The target is TsaB, the tRNA (adenosine(37)-N6)-threonylcarbamoyltransferase complex dimerization subunit type 1, from a Planctomycetota bacterium.

Target sequence: MLLAFESIARTASACLVDAAGREVAFADLAGGEAERGLVSLLDGLIRAHGLPTELAVAAGPGSFTGLRIGVVAARTLGWIEHLPVHAVDSLAARAAEAGDGLWWVLISLKRDTTFHGLFRVQGGVVETLQPTVAALDAAAAILHPLTAQAVAIGPALSSKPDLASRWCPGIALGEVAQLTARGVARLARQVPPQAWDKILPAYHQASAPELQRARAAQTQPPNPSQLSP

Starting nanobody, numbered sequentially rather than by an antibody scheme: QVQLVETGGGLVQAGGSLRLSCAASGNISRIAAMGWYRQAPGKQRELVAAILSSGDTNYADSVQGRFTISRDNAKNAVYLQMNSLTPEDTAVYFCNAANAYEPFSREPYAYWGQGTQVTVSS

Co-folded model of the target and the binder:
């Protein structure tokens, strides 16, 4: 069995699937927060259904706190139980959850920044046409030429209702639902597993490189009046 | 860490051509797309042209057919050939490189060049 889970936002979910990818169990926090409930959620599934042989975790994009909780859980279980871990992209997993189609996935986790990617799902297999990138909401985003033929999906359609249409006029709008562990489970075995010690939490405290990355992702390009000669 | 080095800006008469170059150096394995934005005084920054790591290209409507973006994978460089230039193309042009999201990475989401002035005189 594969145990898939995600905690990319304020809540969390987990999903058990068999060797054929059929759902054995699904659980979420039912209004609880990932910080307080993810470990109990996973423990409950393991006690009810036995130990899994594989793990899968949504490795982001996601909220900083939620991702750290999920990564720590995956590393800890992978270390203790000697389990391989499939660390999957959150937007690709959201596309996998949507089923077959051409999906432009948008997930907003910050006020001024939105992650987006373009994925084709066919026979349950996810092809990445444009990898997940961050873009400033106020700026024009770099889009794959096929984006106009896709259906936009993901929670940014609700939290930033005009963004997709502004970035891609005339885009078809689909489901606003957030990723669940079902999407993680559906993508998991398409991504090579890693040893638990290769899944390192990104710690974004005030180191110079981390501050520079946050500025590059969230600040506008240099003002022309401020360019040096 | 990735650094972008832009060259090729300058002054040109209407109807003329310029070729912008942008070379990326450093840890470039995660770059998903490269291209140019431009910003004229008093205007918002707009996307001009981009080339994805797949080789697919995208152009603003205002430059379609006049500008061509290309990539030299050996040099990790992109080029913007700008033909049939008009005064409306006058702007500061910024090279941009967008990183593919990588879990647990310390790399920024995107890199920007310093900008190069393109001036098209009538």
């Amino acid at each position: 069995m594969l145990l898939a889970f995600e905690s990319i936002a304020r809540t969390a979910s987990a999903c058990l699937v068999d060797a054929a990818g059929r759902e054995v169990a699904f659980a979420d926090l039912a209004g609880g927060e990932a910080e307080r409930g993810l470990v109990s959620l996973l423990d409950g599934l393991i006690r009810a259904h036995g130990l899994p042989t594989e793990l899968a975790v949504a490795a982001g994009p996601g909220s900083f706190t939620g991702l750290r909780i999920g990564v720590v859980a995956a590393r800890t279980l992978g270390w203790i139980e000697h389990l391989p871990v499939h660390a999957v992209d959150s937007l690709a997993a959201r596309a996998a959850e949507a089923g077959d189609g051409l999906w432009w996935v948008l997930i907003s986790l910050k006020r001024d920044t939105t992650f987006h990617g373009l994925f084709r799902v066919q026979g349950g297999v996810v092809e990445t046409l444009q990898p997940t990138v961050a873009a400033l909401d106020a700026a024009a985003a770099i889009l794959h030429p096929l984006t106009a033929q896709a259906v936009a999906i993901g929670p940014a359609l609700s939290s930033k209702p005009d963004l997709a249409s502004r970035w891609c006029p005339g885009i078809a709008l689909g489901e606003v639902a957030q990723l669940t562990a079902r999407g993680v489970a559906r993508l998991a075995r398409q991504v090579p597993p890693q040893a638990w010690d290769k899944i390192l939490p990104a710690y974004h405290q005030a180191s110079a490189p981390e501050l520079q990355r946050a500025r590059a992702a969230q600040t506008q390009p240099p003002n022309p009046s401020q360019l040096s000669p | 860490q990735v650094q972008l080095v832009e060259t090729g800006g300058g002054l040109v008469q209407a109807g003329g051509s310029l070729r912008l170059s942008c070379a990326a150096s450093g840890n470039i394995s995660r770059i998903a797309a490269m291209g140019w934005y431009r910003q004229a005084p008093g205007k918002q920054r707009e996307l001009v042209a981009a080339i994805l790591s797949s080789g697919d290209t995208n152009y603003a409507d205002s430059v379609q057919g006049r500008f061509t973006i290309s990539r030299d994978n050996a040099k990790n460089a992109v080029y913007l050939q700008m033909n049939s230039l008009t005064p409306e193309d006058t702007a500061v042009y910024f090279c941009n490189a967008a990183n593919a999201y990588e879990p647990f990475s310390r790399e920024p989401y995107a890199y920007w060049g310093q900008g190069t002035q393109v001036t098209v005189s009538s």

All structures and binding outcomes described here are computational predictions, and none has been measured.

The first mutant is A32->I, in the binder's CDR1, where the alanine rests against target P131. Computed binding goes down. The isoleucine keeps that contact and reaches target V133, while binder Y37 gains target A139 and binder L52 loses target Q130. A larger side chain here may nudge the neighboring loops out of their fit.

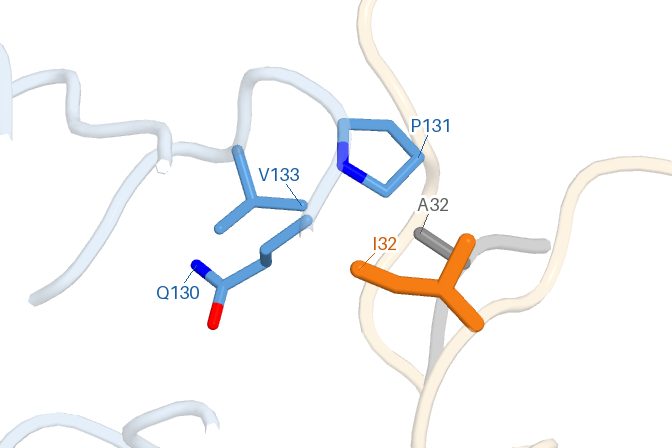
A32->I beside target Q130, P131 and V133, with the old side chain in gray, the new one in orange and target residues in blue. In every panel, a dashed line is a polar contact in that particular model; the discussion ignores those that don't recur across predictions.

In CDR3, F104->I replaces an aromatic ring that lies against target A59, V71, I199 and L200. Predicted binding is much weaker. Of these partners the isoleucine retains only L200, and binder L52 loses target Q130. A short, branched side chain probably cannot span this hydrophobic patch as the ring does.

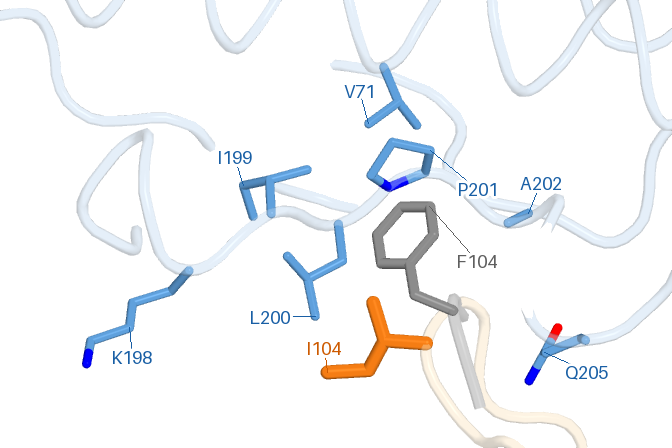
F104->I with target V71, I199, L200 and nearby residues.

The CDR2 mutation L52->S changes a leucine that touches target Q130 and H144. It is predicted to be strongly deleterious. The serine finds no lasting partner and the binder shifts, losing, among other contacts, the hydrogen bonds from its R45 and N58 to the backbone of target P222 and L143. The leucine's nonpolar bulk seems to help seat the whole binder.

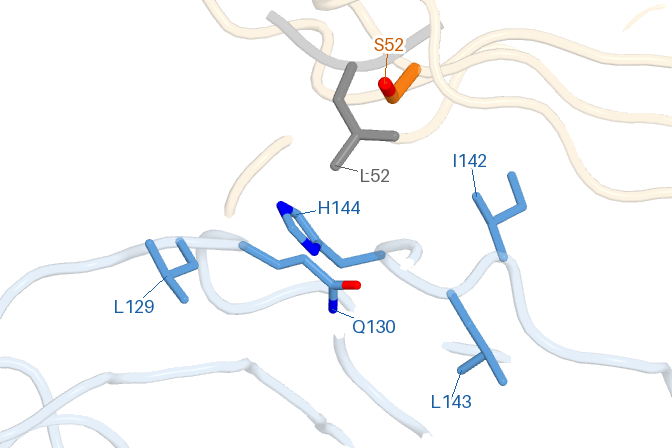
L52->S among target L129, Q130, I142, L143 and H144.

F104->M puts a flexible chain in place of the binder's ring against target A59, V71, I199 and L200. The mutation is predicted to be harmful, though less so than isoleucine. Methionine holds I199 and L200 but gives up A59 and V71, and binder L52 again loses target Q130. Its length may recover part of the packing, but hydrophobicity alone appears to be no substitute for a broad ring.

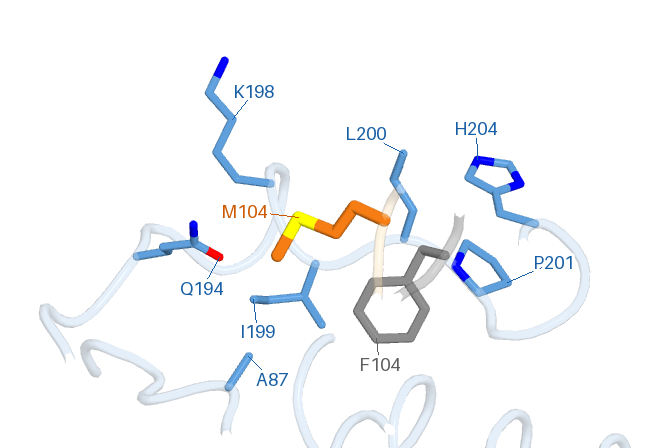
F104->M near target K198, I199, L200 and P201.

With A32->D, a negative charge replaces the CDR1 methyl group that meets target P131. Computed binding falls sharply. The aspartate still touches P131, but the binder moves, and its framework residues Q39, R45 and F94 lose contacts with target P224, P222 and L227, respectively. A carboxylate is costly to strip of water, and a proline ring offers it little in return, which may explain the displacement.

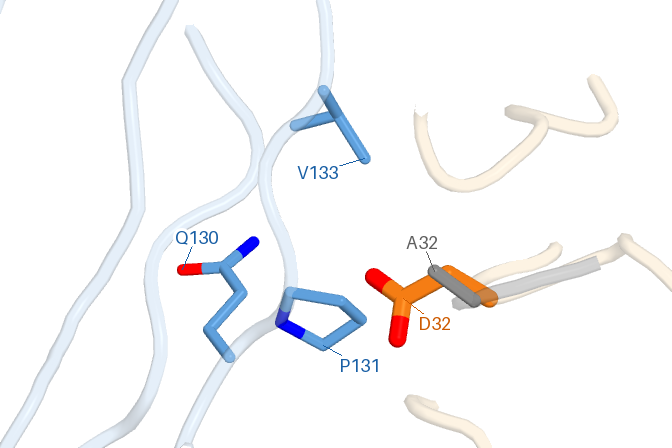
A32->D beside target Q130, P131 and V133.

D56->P alters a CDR2 aspartate that hydrogen-bonds to target H144 and lies against P145. The mutation is predicted to be beneficial, and this mutant becomes the parent sequence. Proline gives up the hydrogen bond and sits against both target residues. Farther away, binder F104 trades target A59 and I199 for F64 and L67, binder Y109 gains target T219, and binder F94 loses target L227. Ring-to-ring packing and a stiffer loop may be worth more than the polar contact, although the distant adjustments could also contribute.

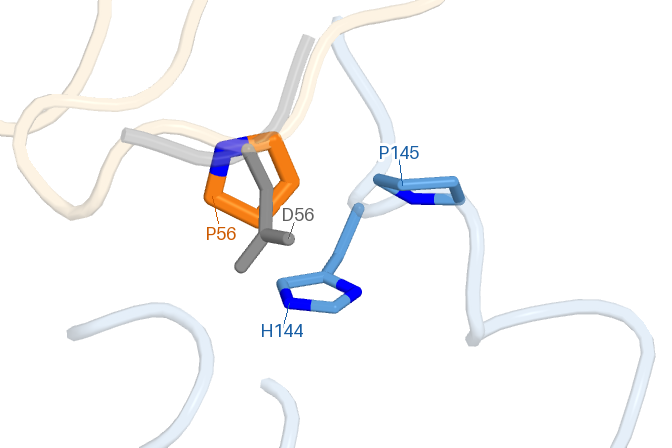
D56->P against target H144 and P145.

Y101->G removes a CDR3 side chain that contacts target G60, P61, F115 and T132, at a position whose backbone also hydrogen-bonds to that of T132. Predicted binding is far weaker. The mutant cannot be placed reliably on the target, so its contacts are unknown. Glycine presumably leaves the ring's space empty and loosens the loop as well.

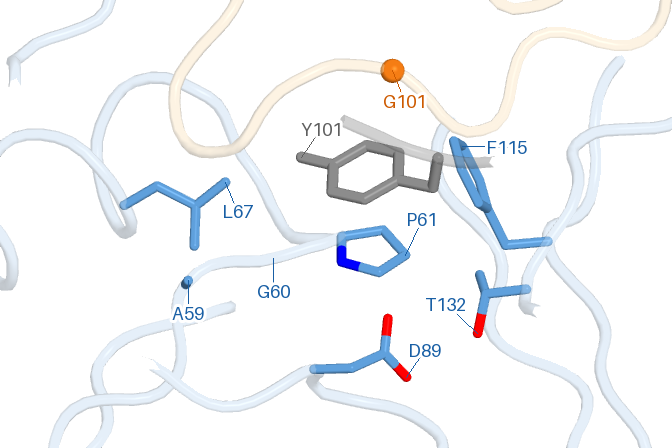
Y101->G with target G60, P61, F115, T132 and their neighbors.

The mutation S54->W enlarges a CDR2 serine that only grazes target L129. It is predicted to be very harmful. No dependable arrangement of the complex emerges, which leaves the cause uncertain. There may be too little room for an indole ring, since light contact need not mean that a cavity is waiting to be filled.

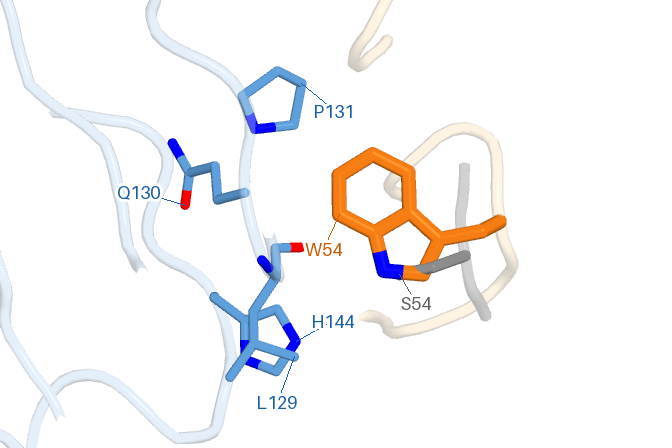
S54->W near target L129, Q130, P131 and H144.

Y101->H offers a smaller ring in place of the binder tyrosine that lies among target G60, P61, F115 and T132. Computed binding drops steeply. Histidine keeps all these partners and the backbone hydrogen bond to T132. Elsewhere, binder L52 loses target Q130, binder F94 loses target P222, and the backbone of binder S105 no longer bonds to target R215. The local contacts do not explain so large a loss, but a smaller, more polar ring may fill the site less well.

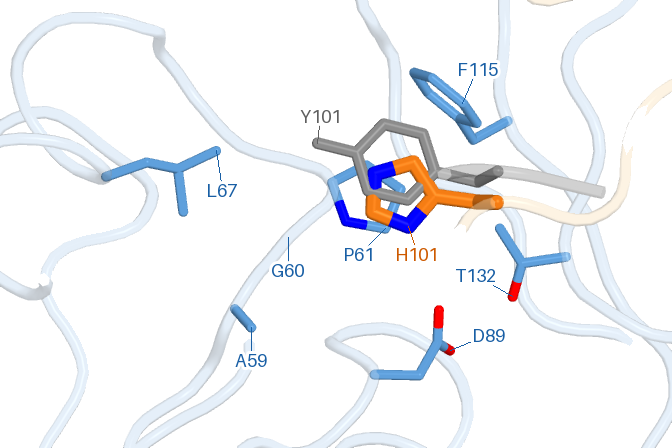
Y101->H with target G60, P61, F115, T132 and surrounding residues.

In Y101->D, a short acid replaces the same CDR3 ring, the partner of target G60, P61, F115 and T132. This mutant is predicted to be severely deleterious, and its position on the target is unresolved. Taken with glycine and histidine, it suggests that the site needs tyrosine's large aromatic surface. A charge close to target D89 could be a further liability.

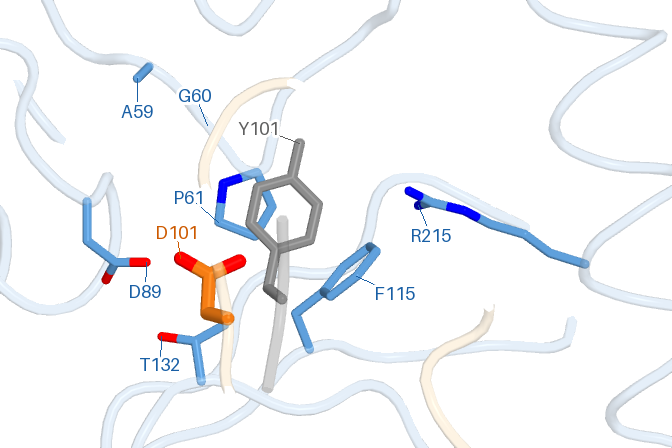
Y101->D, overlaid on the parent's pose, with target G60, P61, D89, F115 and T132 among the residues shown.

R106->P exchanges a CDR3 arginine that leans on target L211. Predicted binding is stronger, and P106 joins P56 in the parent sequence. The proline only brushes target Q205, L211, R215 and Q218, while binder F104 gains target Y203. With so little direct contact, the benefit probably comes from holding the loop in a suitable shape. Removing a positive charge near target R215 may also help.

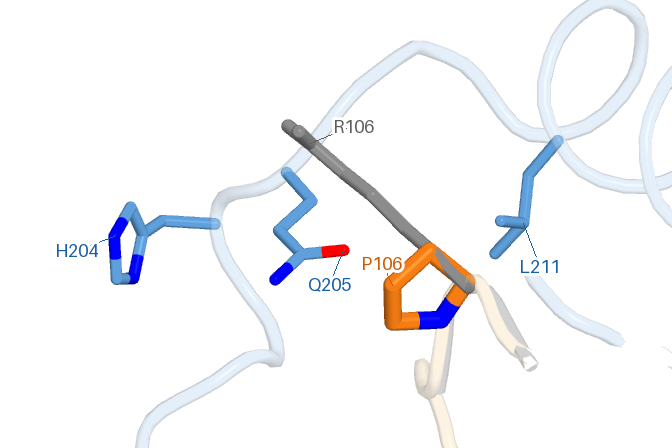
R106->P near target H204, Q205 and L211.

A32->P brings a proline to the CDR1 position where alanine touches target P131. Computed binding goes down markedly. The P131 contact survives, but in CDR2, binder L52 loses target Q130 and binder P56 loses target H144. Proline may distort the backbone here. Since isoleucine and aspartate also fare worse than alanine, the position seems to suit a small, uncharged residue that leaves its surroundings undisturbed.

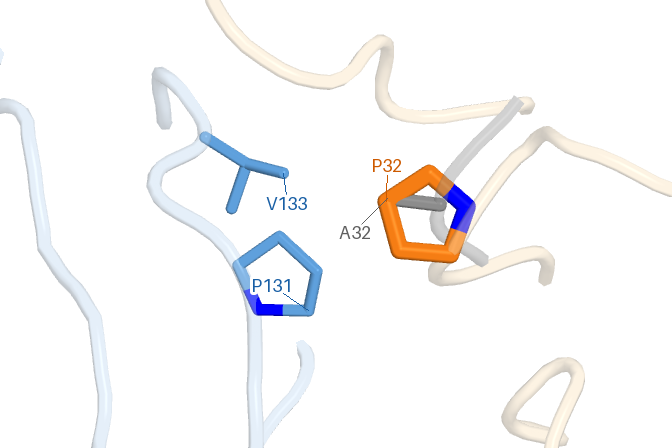
A32->P beside target P131 and V133.

The mutation Y109->P replaces a CDR3 tyrosine that contacts target T113, F115, A134 and R215 and hydrogen-bonds through its backbone to T219. Predicted binding is much weaker. Proline retains only A134, and binder P103 loses target L200, although binder F104 picks up target V71. Proline has neither the reach of the aromatic ring nor a backbone NH, and it may also bend the loop unfavorably.

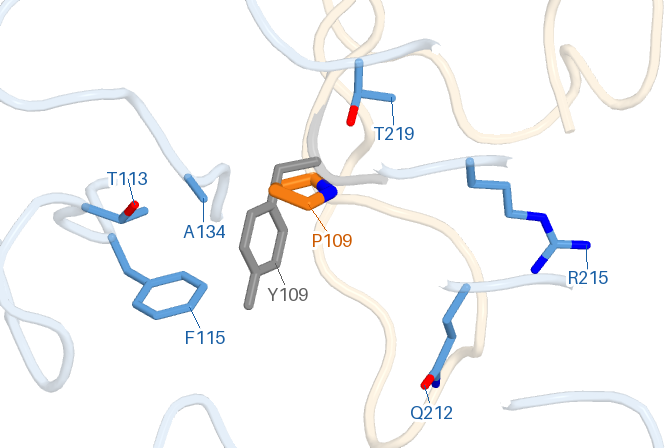
Y109->P among target T113, F115, A134, Q212, R215 and T219.

T57->R lengthens a CDR2 residue that makes only glancing contact with target P145. The mutation is predicted to be neutral, and the parent sequence keeps its threonine. Arginine likewise just skims P145. The side chain probably points toward solvent, where added length and charge matter little.

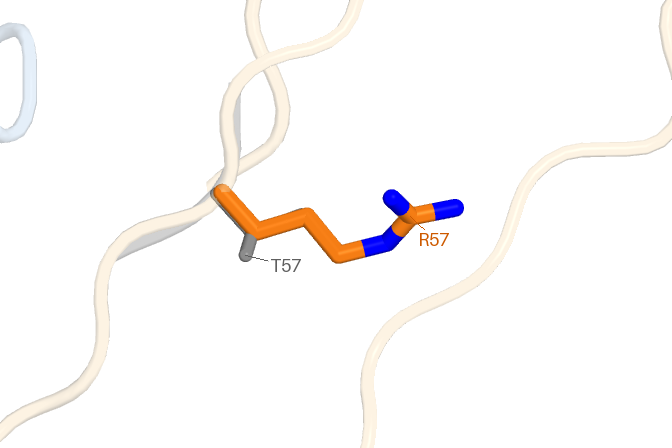
T57->R, with no target residue close enough to be drawn.

Near the start of CDR3, A98->Q extends an alanine that scarcely reaches target V133. This mutation is predicted to be helpful and is carried into the parent sequence. The glutamine lies against target V133 and I142, and binder F104 gains target V71. No new hydrogen bond appears, so the likely benefit is that the longer side chain fills spare room between these hydrophobic residues.

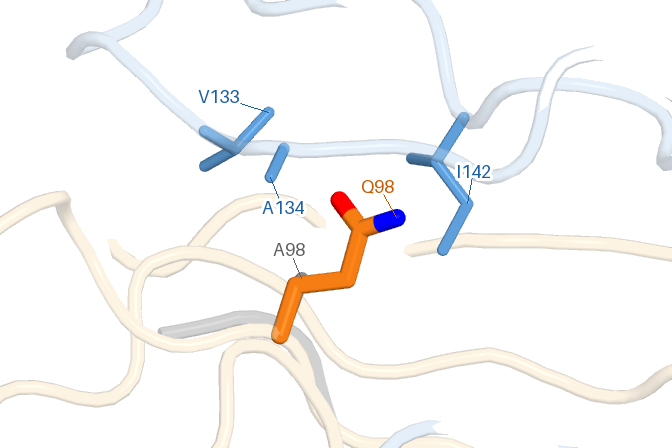
A98->Q with target V133, A134 and I142.

A100->N places an amide where a CDR3 alanine meets target P131. Computed binding goes down. The asparagine keeps P131, while binder Y109 gains a hydrogen bond to target R215 and binder F104 loses target A202. These exchanges do not clearly account for the result, though a polar group held close to the backbone may sit poorly against the proline ring.

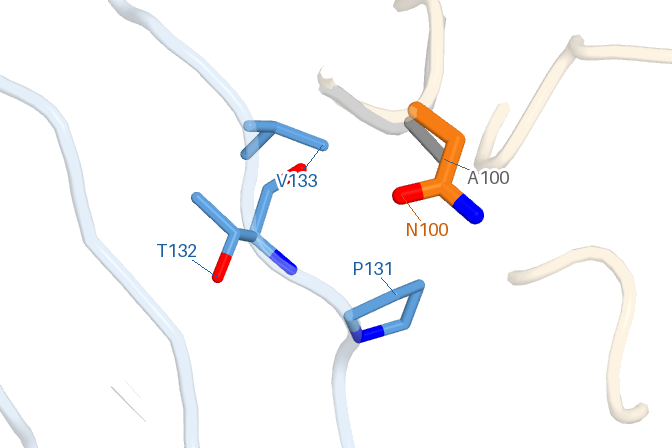
A100->N beside target P131, T132 and V133.

A100->K puts a long, charged side chain at the same binder position against target P131. It is predicted to be harmless but brings no clear gain, so alanine stays. Lysine maintains the contact, binder Y109 gains target T113, and binder F104 again loses target A202. Neither size nor that lost contact, then, readily explains the asparagine result. Lysine may lay its methylene groups on the proline and carry its charge out into water.

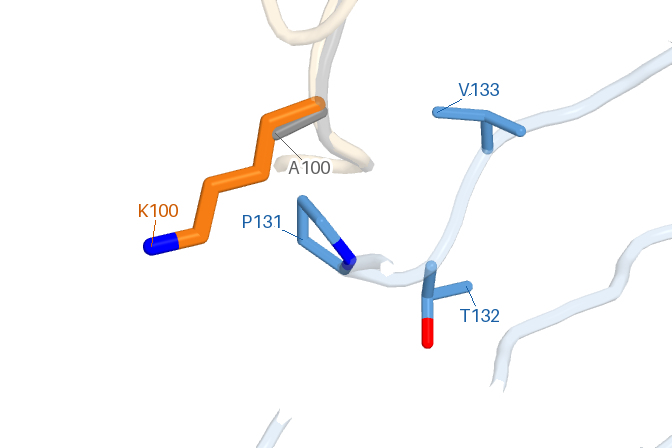
A100->K beside target P131, T132 and V133.

The best design overall carries D56->P/A98->Q/R106->P, and its predicted binding is far stronger than that of the starting nanobody, with a confidently modelled interface.

Final sequence: QVQLVETGGGLVQAGGSLRLSCAASGNISRIAAMGWYRQAPGKQRELVAAILSSGPTNYADSVQGRFTISRDNAKNAVYLQMNSLTPEDTAVYFCNAQNAYEPFSPEPYAYWGQGTQVTVSS

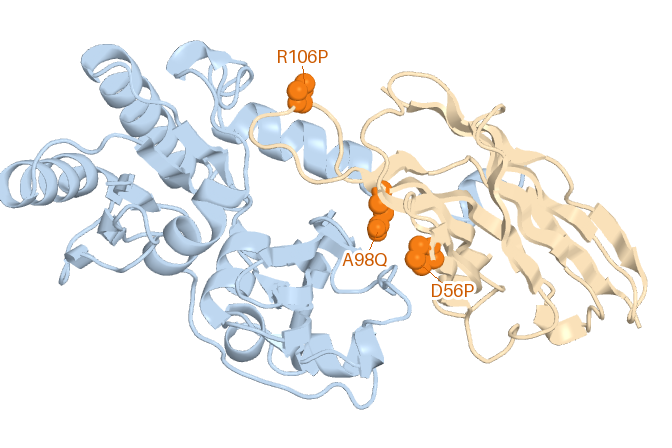
The whole final complex, with the target in pale blue, the binder in pale orange and the side chains that differ from the start as orange spheres.

The predictions favor a binder that presents large aromatic side chains from CDR3. Binder Y101 covers target G60, P61, F115 and T132, binder F104 fills the largely hydrophobic patch around target F64, L67, V71, L200 and Y203, and binder Y109 lies across target F115, A134 and R215. Every replacement tried at these positions weakens computed binding. In CDR2, the preference is for leucine at 52, against target Q130 and H144, and proline at 56, against target H144 and P145. Glutamine at binder 98 has the reach to meet target V133 and I142, and proline at 106 appears to steady CDR3.

The modelled interface also draws on binder residues that were not varied. A33, Y37, L47 and A50 surround target I142, while Q39, R45, F94 and W112 meet the target's proline-rich stretch from P221 to P224.

The predictions argue against extra bulk, negative charge or proline at binder 32, tryptophan at 54 and asparagine at 100, whereas arginine at 57 and lysine at 100 are tolerated without benefit. They favor close, mostly nonpolar packing, with proline reserved for positions where it does not displace an anchoring side chain or disturb its neighbors.